An antibody Fv against ABC-three component system middle component 6

The surface covered by this Fv, on ABC-three component system middle component 6 from Leptospira meyeri, comprised a largely hydrophobic helical face, an adjoining loop bearing an aspartate, and the C-terminal segment. All structures and binding outcomes here were computed, not measured.

Target sequence: MIMPSKVIKPKDSLVNIGHSIIQILITESRSIDELLEILQNGSLSIDLEKLYLTLNFLFQIDLIEIEDETQKIILKQPQI

Starting design: VH: EVQLVESGGGLVQPGGSLRLSCAASGFTFSSNYMSWVRQAPGKGLEWVSVIYNSGSTYYADSVKGRFTISRHNSKNTLYLQMNSLRAEDTAVYYCARSSYPMGVWGQGTTVTVSS VL: DIVMTQSPSFLSASVGDRVTITCRASQGEGEGLVAWYQQKPGKAPKLLIYAGDFLASGVPSRFSGSGSGTEFTLTISSLQPEDFATYYCQQTSLGLPATFGQGTKLEIK

Numbering is sequential along each chain. Binder residues are marked VH or VL, and unmarked residues belong to the target. Initially, VL L33 and VL L94 lay against F57, VH P101 covered L63 and P78, and VH S98 hydrogen-bonded to D62. Each mutant was built on and compared with the best design so far, called the reference.

With VL L33F and VL S57I, the Fv was predicted to bind better. Where leucine had reached only F57, phenylalanine also met V15, G18, I22, L58, I61 and L63, a hydrophobic hollow suited to a broad ring. The serine had grazed Q79, whereas isoleucine rested on Q77 and Q79 and formed backbone-to-backbone hydrogen bonds with P78 and I80. The pose shifted, and neither substitution could be credited alone. This mutant became the reference.

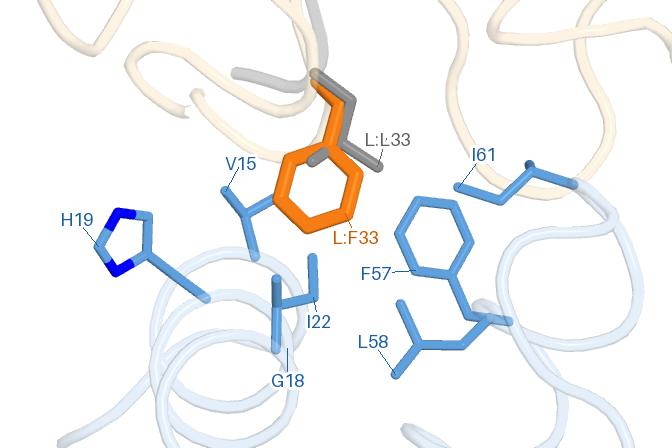
VL L33F among V15, I22, F57 and I61, with the old side chain gray, the new one orange and target residues blue. Throughout, dashed lines are the polar contacts of just the one model drawn; the text goes by what most predictions agree on, which may be fewer bonds.

Compared with the reference, the mutant carrying VH N32Y and VL D53S showed a large loss of predicted affinity. The original side chains had hydrogen-bonded to K76 and H19, respectively. Bulky tyrosine and short, neutral serine may have failed to replace those bonds, but no reliable pose emerged.

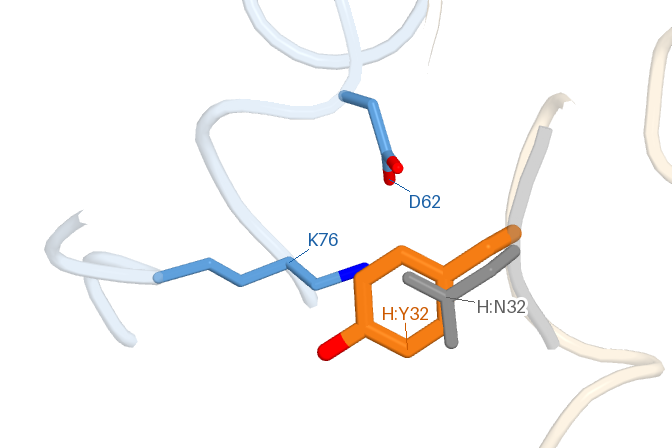
VH N32Y near D62 and K76, overlaid on the reference pose.

In terms of predicted binding, VH Y52V was an improvement, and it was carried forward. Tyrosine had only brushed Q60, and valine made no lasting contact. Hydrogen bonds appeared from the backbones of VH S31 and VH Y33 to K76 and D62, respectively, and from VH R97 to the P78 backbone, although VH N32 lost its bond to K76. Removing the ring perhaps let neighbouring loops settle more favorably.

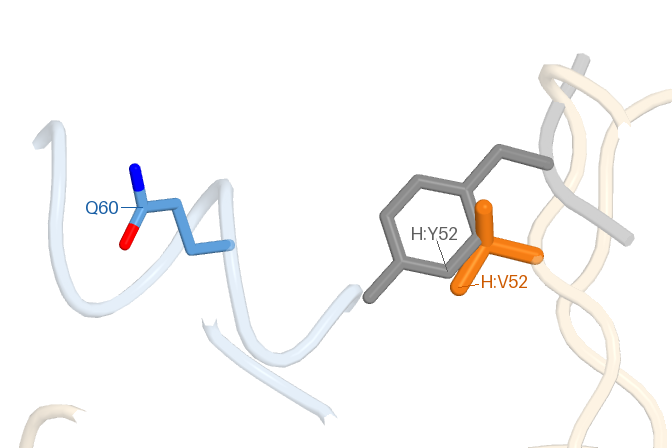
VH Y52V beside Q60.

Relative to the reference, VL G28R with VL L96R greatly weakened the modelled association. Neither original residue had steadily touched the target, and the mutant could not be placed with confidence, so the contacts did not explain the loss.

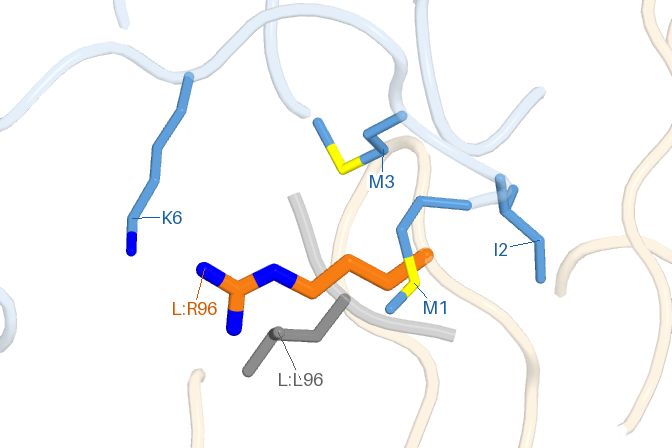
VL L96R near M1, I2, M3 and K6, overlaid on the reference pose.

Following VH Y33G, VH Y100G, VL G32S and VL G52N, the complex was predicted to be more stable. VH position 33 gave up its packing against Q60 and D62 but kept its backbone bond to D62, while VH position 100 nearly lost touch with I61. Meanwhile, VH N53 gained contact with F59 and a hydrogen bond to D62, and VH N32 regained K76. The VL substitutions left their own contacts unchanged. Shedding two rings may have eased the approach to D62, though no substitution was isolated. All four entered the reference.

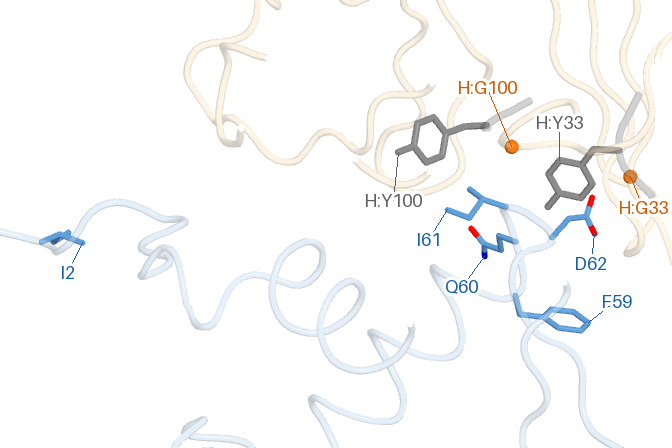
VH Y33G and VH Y100G beside F59, Q60, I61 and D62.

The mutant with the reversions VH G33Y, VH G100Y, VL F33L and VL I57S was a far weaker predicted hit. The tyrosines recovered their packing, but VH N53 left F59 and D62, and VH S99 lost its bond to the Q60 backbone. Leucine reached only V15 and F57, and serine gave up the backbone pairing with P78 and I80.

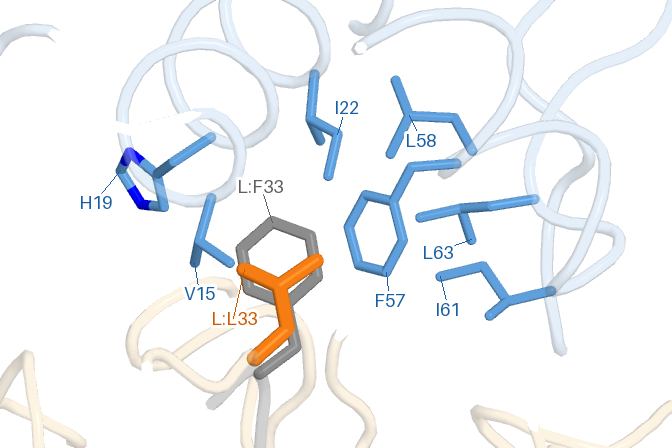
VL F33L among V15, I22, F57 and L63.

When VH G103N, VL F33M, VL Y50R and VL F54V were made, the Fv was expected to bind much worse, and its placement was uncertain. The glycine had been marginal, but the three rings had covered the hollow, L63 and P78, and the helix around H19, I22 and Q23. Losing so much aromatic surface plausibly contributed.

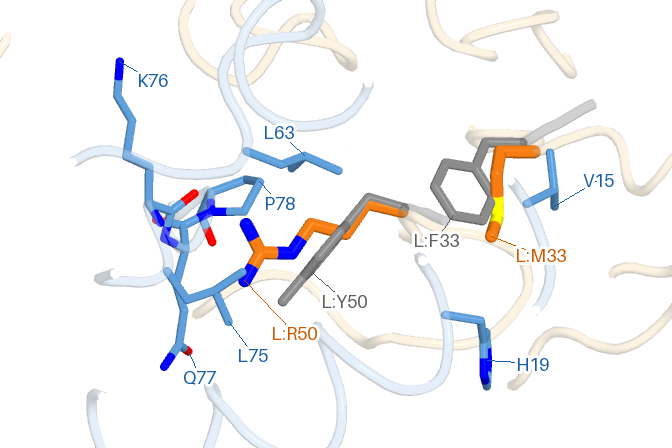
VL F33M and VL Y50R near V15, H19, L63 and P78, overlaid on the reference pose.

In comparison to the reference, the Fv carrying VH G33F and VH S99G showed a steep fall in computed affinity and no dependable pose. VH S99 had bonded to the Q60 backbone and, through both side chain and backbone, to D62. Glycine removed its hydroxyl, while phenylalanine may have crowded the same polar network.

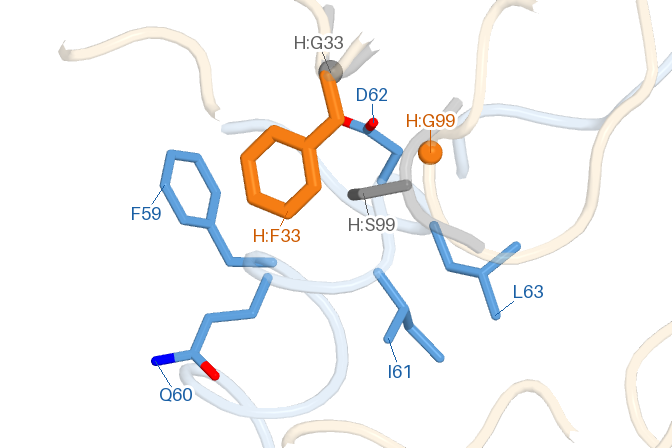
VH S99G and VH G33F near Q60, I61 and D62, overlaid on the reference pose.

For predicted binding, the combination of VH S31E, VH N32L, VH V52I and VL Y50W was a long step backward. Glutamate sat near the like-charged E65, leucine traded a hydrogen bond to K76 for packing, and isoleucine found no steady partner. Tryptophan kept L63 and reached I22, I26 and I80, but left P78. The pose shifted, and VH N53 and VH S99 lost bonds to D62 and Q60, respectively, which the added packing apparently could not repay.

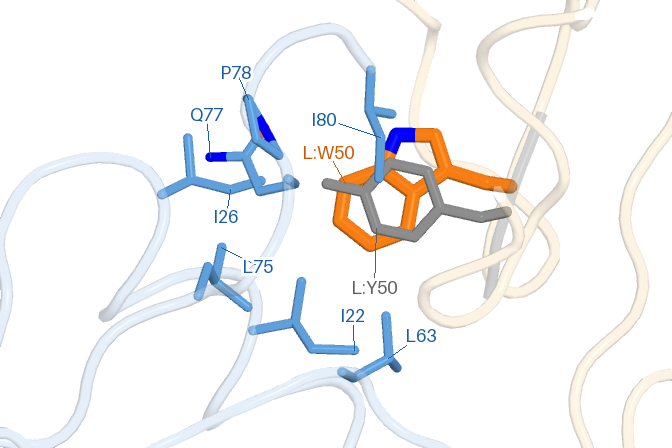
VL Y50W among I22, I26, L63, P78 and I80.

Relative to the reference, VH N32S, VL F33L, VL F54K and VL I57S sharply weakened the predicted association, leaving no trustworthy pose. The original residues had engaged K76, the hollow, the helix around I22 and the C-terminal segment, so the loss could not be assigned to one site.

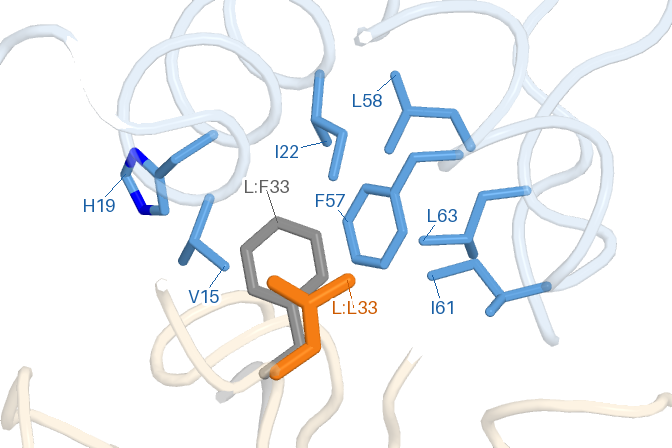
VL F33L near V15, I22, F57 and I61, overlaid on the reference pose.

Following VL F33L alone, the modelled complex was far less stable. Leucine retained V15 and F57 but lost G18, H19, I22, L58, I61 and L63. Elsewhere, VH N53 disengaged from F59 and D62, and VL L94 from L14. This mutant isolated the value of the phenylalanine and suggested that the hollow required its shape and reach as well as hydrophobicity.

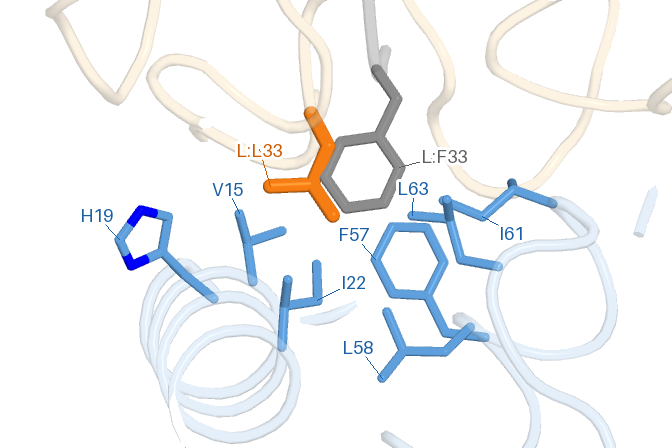
VL F33L among V15, H19, I22, F57, L58, I61 and L63.

The Fv with VL F33V and VL L94V was a much weaker computed hit and could not be positioned reliably. VL L94 had rested on L14 and F57, beside the hollow. Both valines preserved hydrophobic character but were probably too short to span this surface.

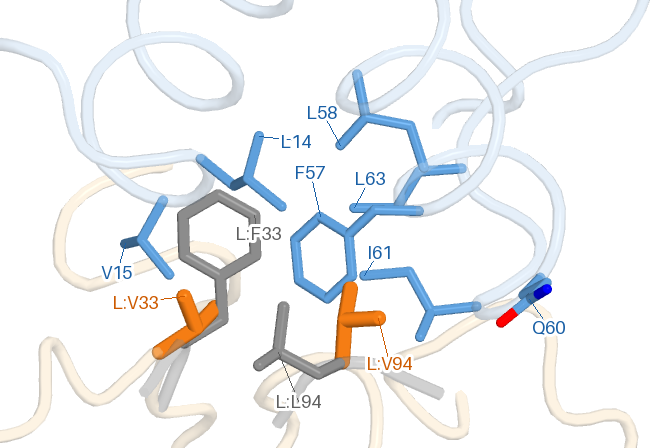
VL F33V and VL L94V near L14, V15 and F57, overlaid on the reference pose.

With VH G33A and VH G100S, the Fv was predicted to bind far worse. Alanine kept the backbone bond to D62 and added packing there, while serine, like glycine, scarcely reached I61. VH S99 lost its bond to the Q60 backbone. These modest changes hardly explained so large a loss, though the loops may have relied on glycine's conformational freedom.

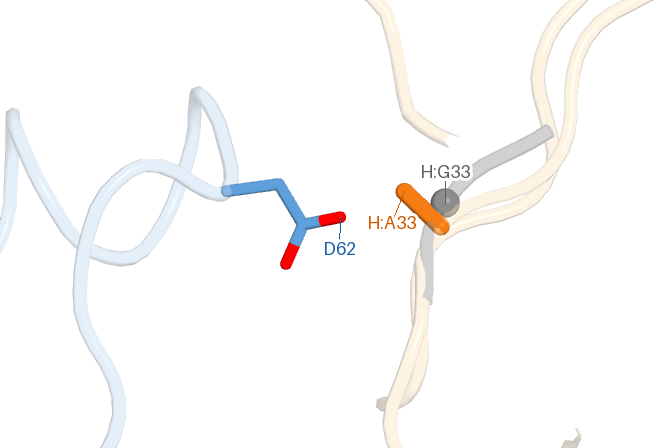
VH G33A beside D62.

Compared with the reference, the mutant carrying VL Y50K showed a large loss of predicted affinity. This framework tyrosine had lain against L63 and P78, whereas lysine hydrogen-bonded to the K76 backbone. Packing of VL D53 on H19 and VL L94 on L14 also disappeared. A flexible, charged chain seemed a poor replacement for a ring over nonpolar residues.

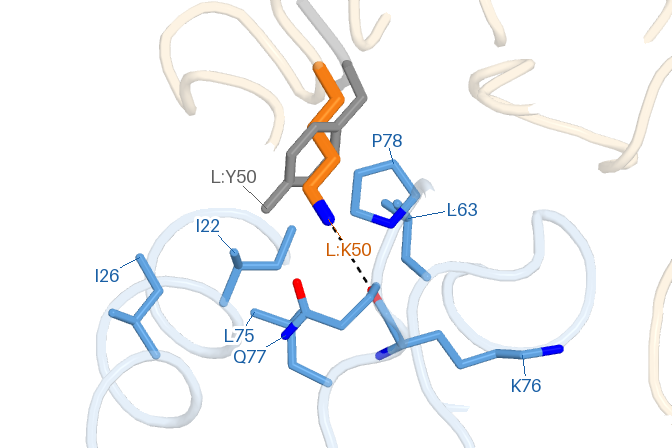
VL Y50K near L63, K76 and P78.

In terms of modelled binding, VL F33Y, VL Y50M, VL I57F and VL L94G together were a major setback, with no credible pose. The replaced residues had contacted the hollow, the C-terminal segment and L14. Burying a tyrosine hydroxyl in the hollow may have been costly, but the other substitutions could equally have been responsible.

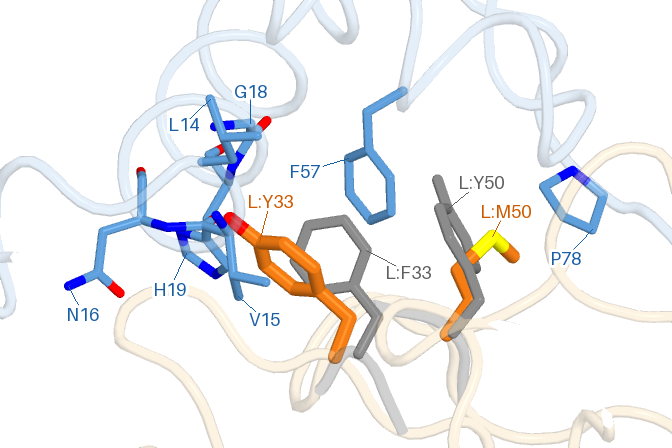
VL F33Y and VL Y50M near V15, H19, F57 and P78, overlaid on the reference pose.

Relative to the reference, VH P101G greatly weakened the predicted association. Proline had covered L63 and P78, and glycine made no persistent contact. VH S99 also lost Q60, VL F33 lost G18, and VL L94 lost L14, suggesting that proline both supplied nonpolar surface and braced CDR-H3.

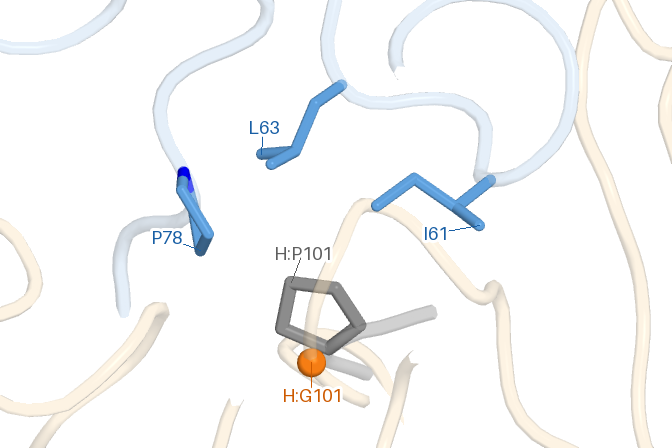
VH P101G beside I61, L63 and P78.

The best design overall carried VH Y33G, VH Y52V, VH Y100G, VL G32S, VL L33F, VL G52N and VL S57I, and was predicted to bind far better than the starting Fv, with a confidently modelled interface.

Final design: VH: EVQLVESGGGLVQPGGSLRLSCAASGFTFSSNGMSWVRQAPGKGLEWVSVIVNSGSTYYADSVKGRFTISRHNSKNTLYLQMNSLRAEDTAVYYCARSSGPMGVWGQGTTVTVSS VL: DIVMTQSPSFLSASVGDRVTITCRASQGEGESFVAWYQQKPGKAPKLLIYANDFLAIGVPSRFSGSGSGTEFTLTISSLQPEDFATYYCQQTSLGLPATFGQGTKLEIK

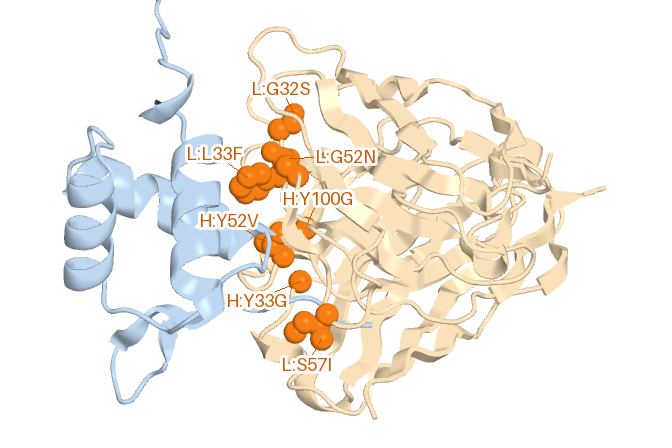
The final complex, with the target pale blue, the binder pale orange and side chains that differ from the start as orange spheres.

The predictions favored three nonpolar anchors, each supported by a single substitution: phenylalanine at VL 33 in the helical hollow, and tyrosine at VL 50 and proline at VH 101 over L63 and P78. On the weaker evidence of combined substitutions, they also favored VL I57 along the C-terminal segment, aromatic VL F54 against I22, and aliphatic VL L94 against L14 and F57.

Around D62, Q60 and K76, the models preferred compact hydrogen-bonding residues, namely VH N32, VH N53 and VH S99, accompanied by glycines at VH 33 and VH 100 and valine rather than tyrosine at VH 52. They disfavored shrinking the anchors or placing a positive charge at VL 50, and every mutant that restored a side chain to those two glycine positions fared worse.